# Mutations in a nanobody designed against a TcmI family polyketide cyclase

The target was a TcmI family type II polyketide cyclase from Streptomyces triticagri.

Target sequence: MPPRQPPGQRPGNRVVIVAKIKPGAEESVAGVFADSDATSLPKDIGVRERSLFALNDLYVHIVDFEHDARDAMKIAQQQSGFTDISRRLDPFITPYSPDWSSPADAMASRFYHWHVRD

Starting nanobody, numbered sequentially along the chain: QVQLQESGGGLVQAGGSLTLSCAVSGLTFSDYAMGWFRQAPGKEREFVAAINASGGSTYYTDSVKGRFTISRDNAKNTVFLQMNSLKPEDTAVYYCAAGRGGIFFRLTEESNVDYWGQGTQVTVSS

Computed backbone of the complex, before any changes:
């Protein structure tokens, strides 16, 4: 049987956020993150990579953190720049579920993971 | 120091109207979302209404939609709750609330409230 897992590639601390996006707001939302990503905020939180996807009203935000995502979110909540993103996204992004109380409620669960072997 | 001072509570007959006001000091009012919660005797405090910092988006619990209107005057640092068609089940202590707001910190959740008022009693008689 082949080895379970090849060396050399580690999954980052990846978070997948799912929400709804107002149709046509993609450029506005990208602008919010482009402005924020030009500051020290991504370094302060430990963001290594960010991708935003939309399909109709479905919003998918994939972020890879340098460290554990729970720790990164605790750091983020202390930053004024994170509060600014929260306010600026409000016209464009809505919760997927009406029961949403925090960003953690929008995080998708990983139920399968595979990576290439050497 | 941050202060949220409610006023306008009182006794009113069912079907009547009241306007609650909340004067806010000690913070930059235009940076904060504002909201109202209420607590009836023997019940947990529940969300009633919220308005974002700019005043452009409002949120209501289902039982008050169409009857209550939240508004704000950023020049007066004041948030309002117009309550129309009042029912006995609206009887509660009403609390003014302030928080960061936005998609991450929606004031529909009590845990996102940074500052509370003292509360004002609203009693709706049948």
């Amino acid at each position: 049987m082949p080895p379970r897992q090849p060396p050399g590639q580690r999954p980052g601390n990846r978070v997948v956020i799912v929400a709804k996006i107002k149709p046509g707001a993609e450029e506005s939302v990208a602008g919010v993150f482009a402005d924020s990503d030009a500051t020290s905020l991504p370094k302060d939180i430990g963001v290594r990579e960010r991708s935003l996807f939309a399909l109709n009203d479905l919003y998918v935000h994939i972020v890879d953190f340098e460290h554990d995502a729970r720790d990164a979110m605790k750091i983020a909540q202390q930053q004024s720049g994170f509060t600014d993103i929260s306010r600026r996204l409000d016209p464009f992004i809505t919760p997927y579920s009406p029961d949403w109380s925090s960003p953690a409620d929008a995080m998708a669960s990983r139920f399968y993971h595979w990576h290439v072997r050497d | 120091q941050v202060q949220l001072q409610e006023s306008g509570g009182g006794l009113v007959q069912a079907g009547g109207s009241l306007t609650l006001s909340c004067a806010v000091s000690g913070l930059t009012f235009s940076d904060y979302a504002m909201g109202w919660f209420r607590q009836a005797p023997g019940k947990e405090r529940e969300f009633v209404a919220a308005i974002n910092a700019s005043g452009g988006s409002t949120y209501y619990t289902d039982s008050v939609k169409g009857r209550f209107t939240i508004s704000r005057d950023n020049a007066k640092n004041t948030v309002f709750l117009q309550m129309n068609s009042l029912k006995p089940e609206d009887t509660a202590v009403y609390y003014c609330a302030a928080g960061r707001g936005g998609i991450f910190f929606r004031l529909t959740e009590e845990s996102n409230v940074d500052y509370w008022g003292q509360g004002t009693q609203v009693t709706v008689s049948s």

All structures and outcomes below were computational predictions, and none was confirmed by experiment.

## 1. A53->Y and R106->S

In the starting binder, A53 in CDR2 had no lasting contact with the target, while R106 in CDR3 formed a salt bridge with target D90 and rested against P95. The double mutant came out far ahead in the prediction and became the incumbent.

The binder shifted its position. Y53 lay against target R87 and D90, and S106 hydrogen-bonded to the backbone of target S101 and touched S102. Binder D31 gained a salt bridge with target R87, and target D90 exchanged a hydrogen bond with binder Y59 for one with the S54 backbone. Removing the long arginine may have let CDR2 settle around D90, but neither mutation could be credited separately.

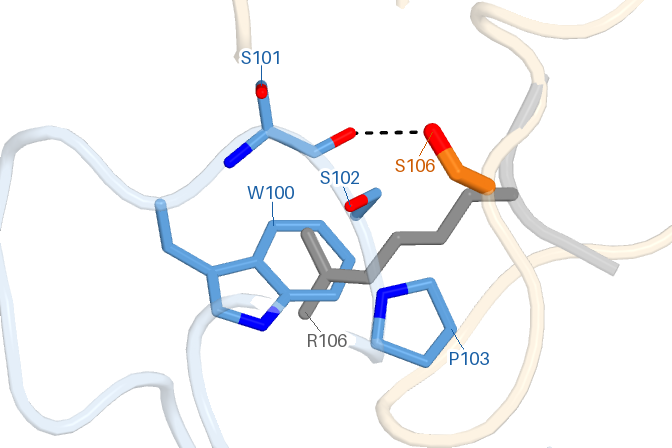
R106->S near target W100, S101, S102 and P103 (blue), with the old side chain gray, the new one orange and the old binder overlaid on the new pose. Dashes in these pictures mark polar contacts in a single prediction; the description keeps to bonds found in a majority of the models.

## 2. Y59->R and F105->D

Binder Y59 in CDR2 had touched target P95 and W100, and F105 in CDR3 had covered target Q77, F82, T83 and S86. The mutant scored far below the incumbent and could not be placed reliably on the target. Replacing both rings with charged groups probably sacrificed nonpolar packing, and an aspartate beside target F82 would be costly to bury.

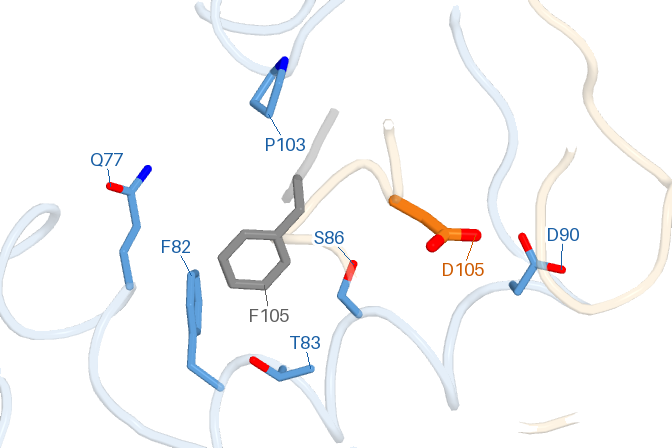
F105->D, overlaid on the earlier pose, near target Q77, F82, T83 and S86.

## 3. Y53->D and S106->D

Binder Y53 had leaned on target R87 and D90, while S106 had bonded to the target S101 backbone and touched S102. Predicted binding was much weaker, and no dependable arrangement emerged. An aspartate at 53 may have been repelled by target D90, although either mutation could have caused the loss.

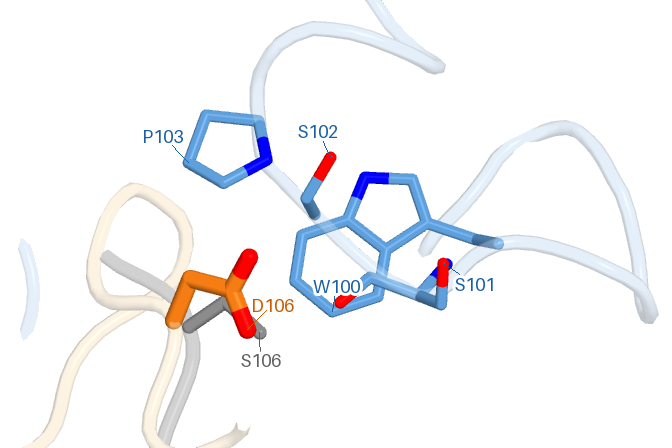
S106->D, overlaid on the earlier pose, beside target W100 to P103.

## 4. G102->S and I103->T

In CDR3, binder G102 had grazed target S86 and W100. Its neighbour I103 had contacted target I93 and made a backbone hydrogen bond to S86. This mutant was a far poorer predicted binder, with an uncertain position on the target. Serine may have restricted a turn that relied on glycine, or threonine may have been too polar for the surface around target I93.

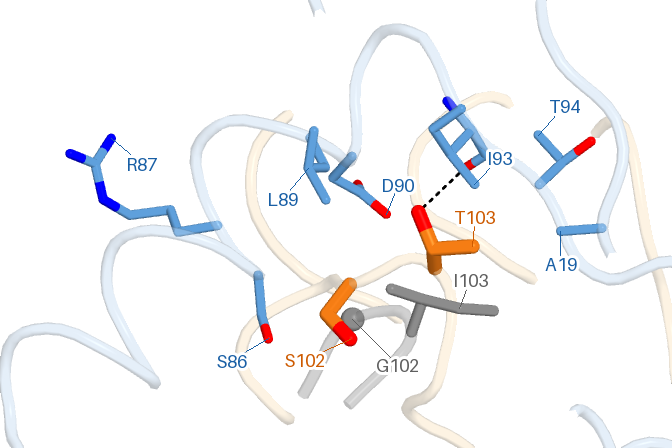
G102->S and I103->T with target S86, L89, D90 and I93.

## 5. Y59->F and G102->H

The ring of binder Y59 had rested on target P95 and W100, and G102 had made only glancing contact with target S86 and W100. The pair came out far behind in the prediction, without a well-defined complex. Losing a hydroxyl at 59 was chemically modest, so crowding by the histidine seemed the likelier cause, though the two were not separated.

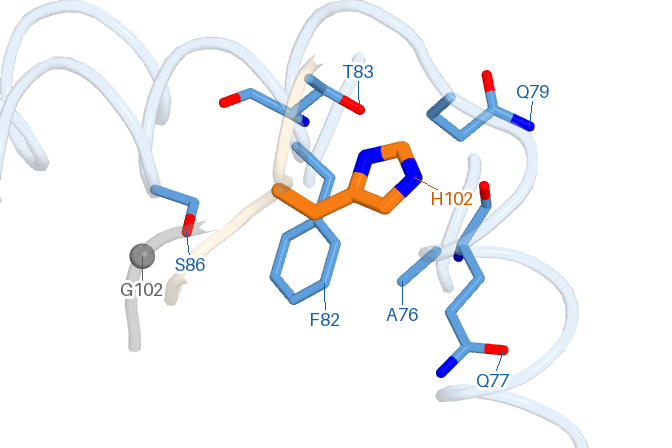
G102->H, overlaid on the earlier pose, near target Q77, F82, T83 and S86.

## 6. F104->W and S106->E

Binder F104 in CDR3 had sat among target I17, F82, I85 and S86, its backbone bonded to S86. Binder S106 had engaged target S101 and S102. The mutant was expected to be a much weaker binder, and its contacts could not be assigned. Tryptophan may have overfilled the hydrophobic site, or the long, charged glutamate may have fitted poorly against the target loop.

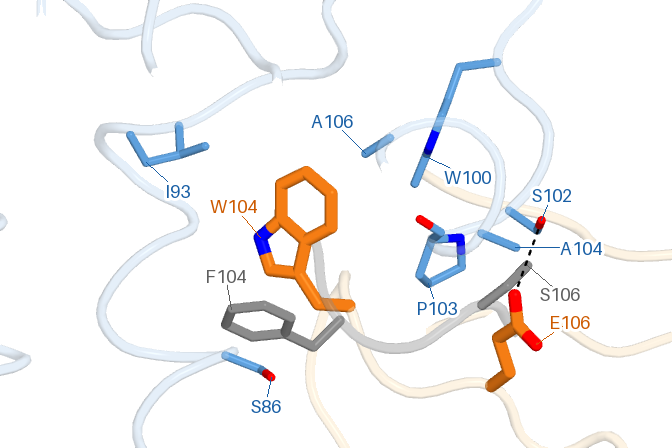
F104->W and S106->E with target S86, I93, W100, S102 and P103.

## 7. S106->D

Binder S106, which had hydrogen-bonded to the backbone of target S101 and touched S102, was here changed alone. The mutant scored below the incumbent.

D106 lay against target S102 and P103 but lacked the hydrogen bond. Binder I103 lost its bond to target S86 and its contact with I93, meeting target A106 instead, and binder F104 lost touch with target I85. The aspartate side chain cannot normally donate a hydrogen bond, and accommodating it apparently disturbed the neighbouring CDR3 residues.

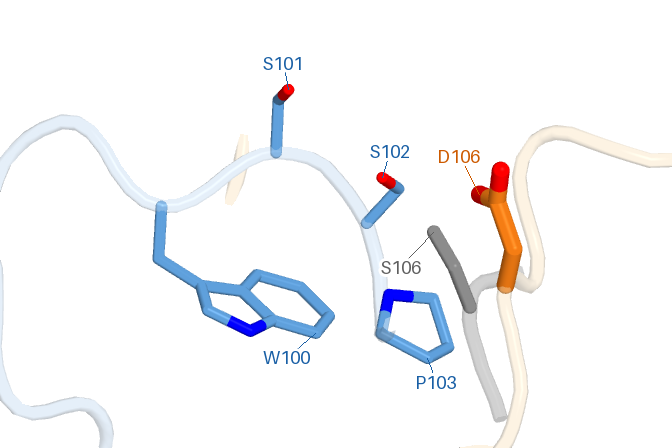
S106->D beside target W100, S101, S102 and P103.

## 8. I103->P

Binder I103 had touched target I93 and bonded through its backbone to S86. Predicted binding was stronger with proline, and this mutant became the incumbent.

Binder P103 nestled against target S86, L89 and I93 without the backbone bond. Binder N52 gained contact with target D90, whereas S54 lost its hydrogen bonds to D90 and F104 left target I17. The proline ring may have stiffened CDR3 in a suitable shape while covering nonpolar surface, enough to outweigh the lost bonds.

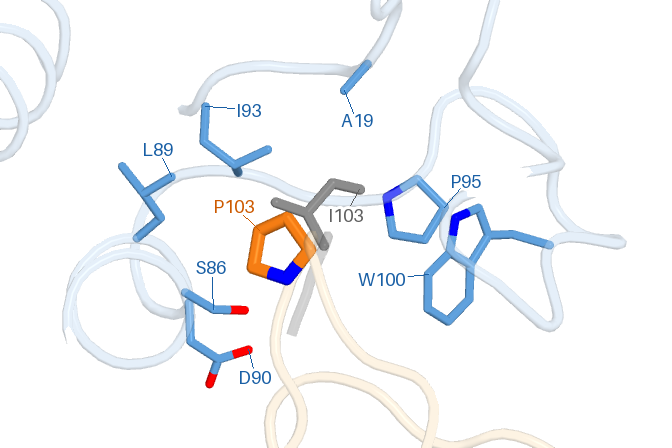
I103->P with target S86, L89, D90 and I93.

## 9. G102->Y and S106->N

Binder G102 had brushed target S86, D90 and W100, and S106 had retained its contacts with target S101 and S102. The mutant came out far behind the new incumbent, and the prediction found no trustworthy placement. There was probably little room for tyrosine at 102, although the asparagine could also have been responsible.

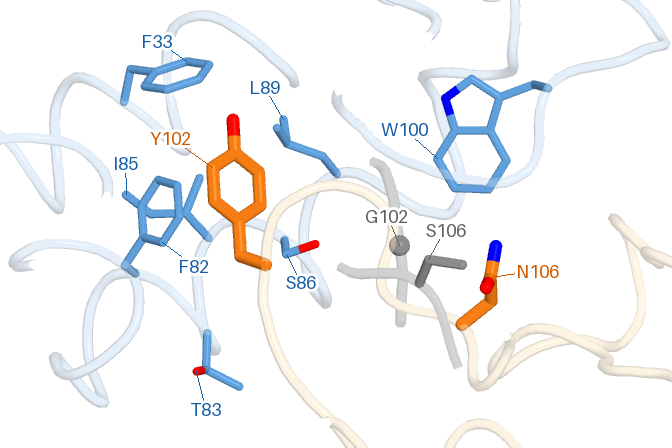
G102->Y and S106->N, overlaid on the earlier pose, with target F82, S86, L89 and W100.

## 10. S106->N

The binder's serine had bonded to the target S101 backbone and lain beside S102. Asparagine alone made a far poorer predicted binder.

N106 still bonded to that backbone and touched target W100 and S101, while binder Y53 and S54 gained hydrogen bonds to target D90. These contacts did not explain the loss. Since neutral asparagine fared badly as well as aspartate, size or shape seemed to matter here, beyond any effect of charge.

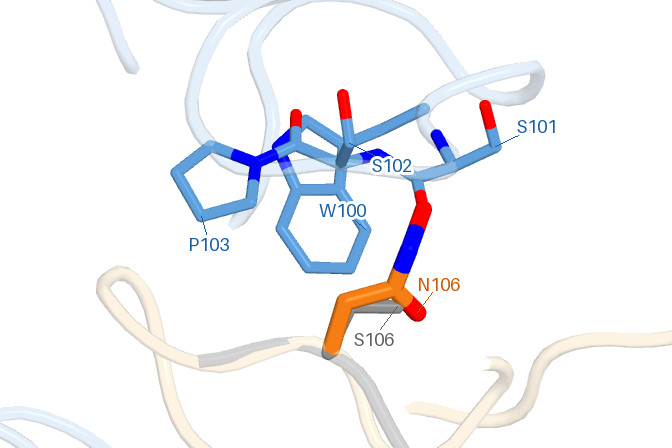
S106->N beside target W100, S101, S102 and P103.

## 11. G101->Y

The backbone of binder G101 in CDR3 had hydrogen-bonded to target S86. With tyrosine there, predicted binding was much weaker and the binding geometry was unresolved. Having no side chain, glycine probably allowed a close approach to the target helix that a bulky ring prevented.

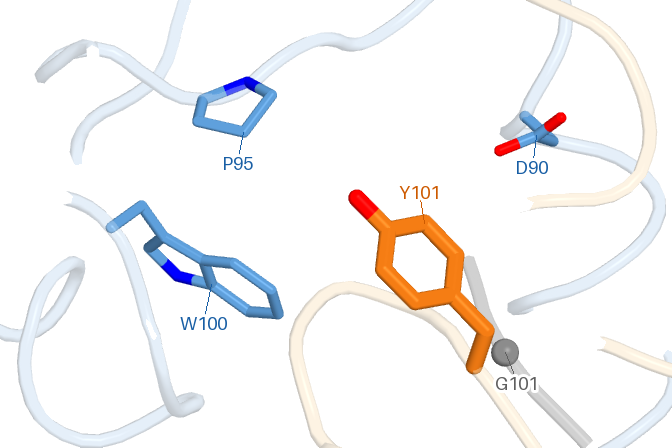
G101->Y with target D90, P95 and W100.

## 12. Y53->D and S54->K

In CDR2, binder Y53 had covered target R87 and D90, and S54 had just reached D90. The mutant scored far below the incumbent, leaving no credible model of the interface. Lysine could in principle pair with target D90, but any such benefit may have been outweighed by the acid introduced beside it.

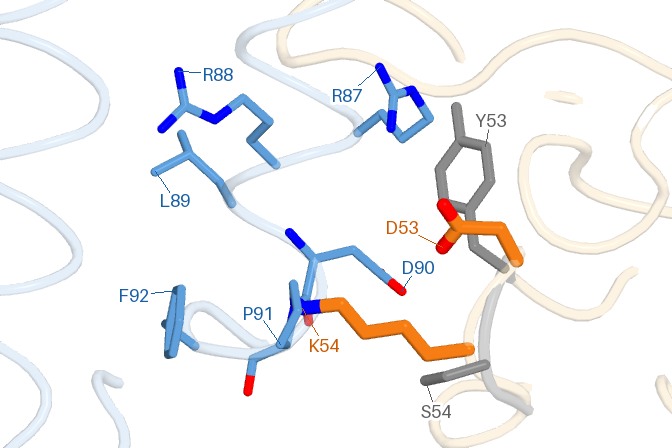
Y53->D and S54->K, overlaid on the earlier pose, near target R87, D90 and P91.

## 13. S106->E

Binder S106 had met the target loop at S101 and S102. The glutamate mutant was expected to be a much weaker binder and had no reliable orientation on the target. This again suggested that the position suited a small side chain. It also meant that the loss in mutant 6 could not be pinned on tryptophan.

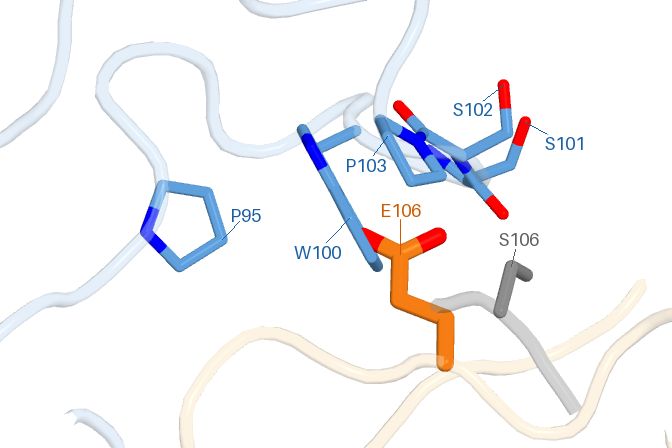
S106->E, overlaid on the earlier pose, near target P95, W100, S101 and S102.

## 14. G102->P

Binder G102 had made only faint contact with target S86, D90 and W100. Proline came out far behind in the prediction, and no clear binding mode remained. Glycine can adopt backbone angles that are difficult for other residues, especially proline. A role in shaping the loop would also fit the double mutants carrying serine, histidine or tyrosine here.

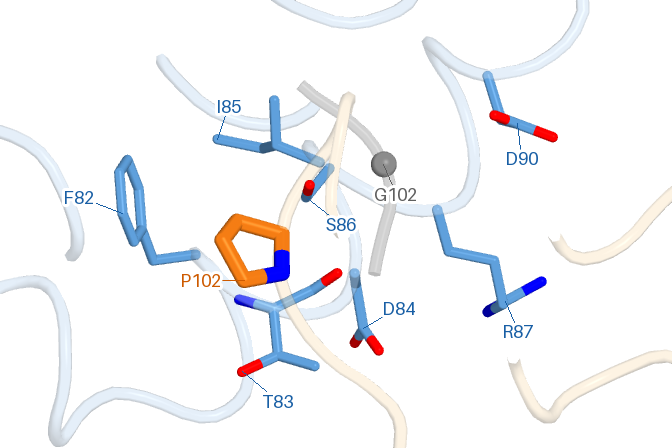
G102->P, overlaid on the earlier pose, near target T83, S86, R87 and D90.

## 15. Y53->R and F105->Y

Binder Y53 had lain across target R87 and D90, and F105 against target Q77, F82, T83 and S86. The mutant was a much poorer predicted binder, too uncertainly placed for its contacts to be read. Arginine may have been repelled by target R87, or the added hydroxyl at 105 may have been buried without a partner.

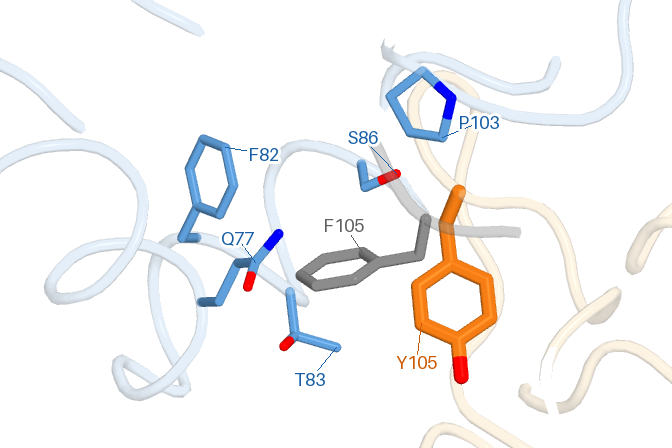
F105->Y, overlaid on the earlier pose, near target Q77, F82, T83 and S86.

## 16. F104->Y

Binder F104 had occupied a site lined by target F33, F82, I85, S86 and L89, with a backbone bond to S86. The mutant scored about level with the incumbent, so phenylalanine was kept.

Y104 gained a hydrogen bond to target H61 and lost contact with F33, preserving the rest. The new bond may only have repaid the cost of taking the hydroxyl out of water.

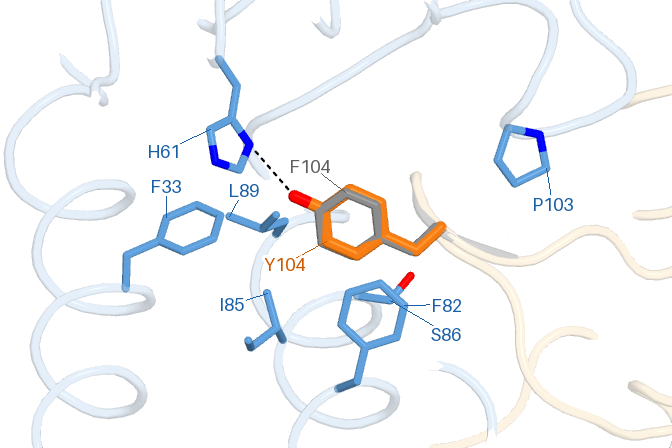
F104->Y among target F33, H61, F82, I85 and L89.

## 17. Y53->H and R100->I

Binder Y53 had contacted target R87 and D90. R100 in CDR3 had rested on target T83 and hydrogen-bonded to both T83 and the Q77 backbone. Predicted binding was far weaker, with no settled position for the nanobody. Isoleucine could not replace arginine's reach or its side-chain hydrogen bonds, a plausible cause, although the histidine's share was unknown.

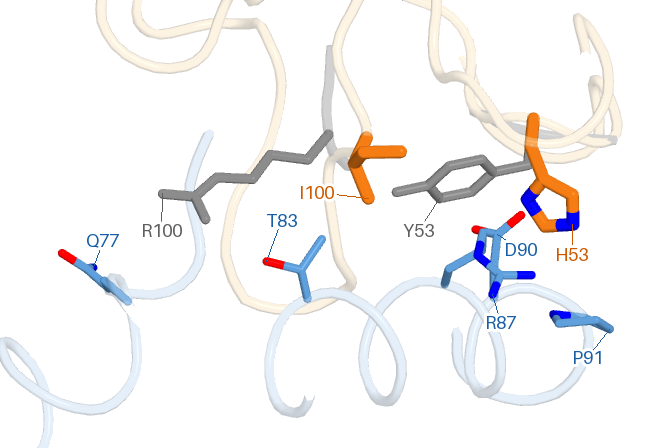
Y53->H and R100->I, overlaid on the earlier pose, with target Q77, T83, R87 and D90.

## 18. Y53->P and S57->N

In CDR2, binder Y53 had pressed against target R87 and D90, while S57 had skimmed target T94. The mutant came out ahead in the prediction and replaced the incumbent.

P53 kept contact with target D90, and N57 reached target P95. Binder S54 regained its backbone and side-chain hydrogen bonds to D90, and Y59 gained contact with target S101. Proline may have held CDR2 in a favorable shape while asparagine extended the interface, but their contributions were not isolated.

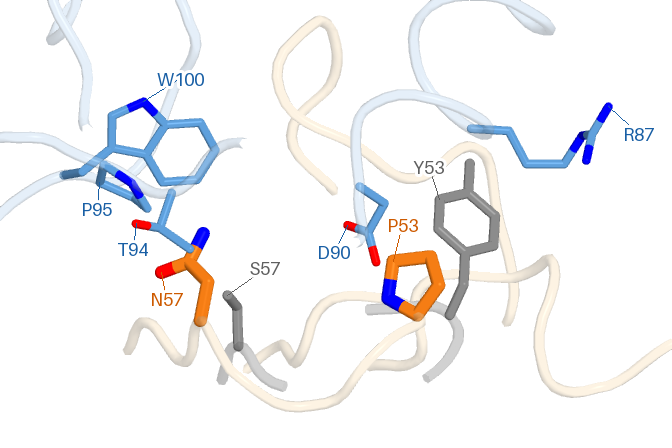
Y53->P and S57->N with target R87, D90, T94 and P95.

## The final design and the target's preferences

Mutant 18 was the best design overall and a far better predicted binder than the starting nanobody, from which it differed by A53->P, S57->N, I103->P and R106->S.

Final sequence: QVQLQESGGGLVQAGGSLTLSCAVSGLTFSDYAMGWFRQAPGKEREFVAAINPSGGNTYYTDSVKGRFTISRDNAKNTVFLQMNSLKPEDTAVYYCAAGRGGPFFSLTEESNVDYWGQGTQVTVSS

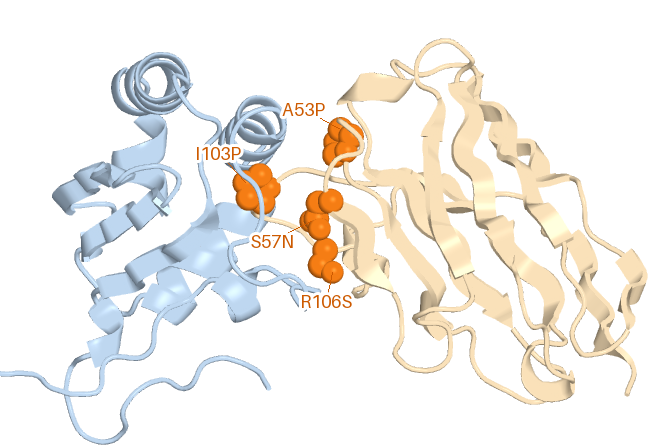
The final complex, with the target pale blue, the binder pale orange and the side chains that differ from the start as orange spheres.

The predictions favored a nonpolar CDR3 tip against the target surface from F82 to I93. Binder P103 covered target L89 and I93, phenylalanine or tyrosine at 104 filled the site beside target F82 and I85, and F105 lay over target F82 and T83. Glycine was preferred at binder positions 101 and 102, probably for close approach and loop shape.

Polar contacts flanked this core. Binder R100 bonded to target Q77 and T83, and a small serine at 106 bonded to the target S101 backbone. In CDR2, the favored arrangement placed uncharged N52, P53 and S54 around target D90, with N57 on target P95 and Y59 on target W100 and S101. Evidence for binder positions 53, 54, 57, 59, 100 and 105 came only from double mutants, and N52 was never varied.

The predictions disfavored bulk at binder position 101, proline or the other replacements tried at 102, and aspartate, asparagine or glutamate at 106. Less certainly, they argued against charged residues at 53 and against giving up R100 or the aromatic rings at 59 and 105.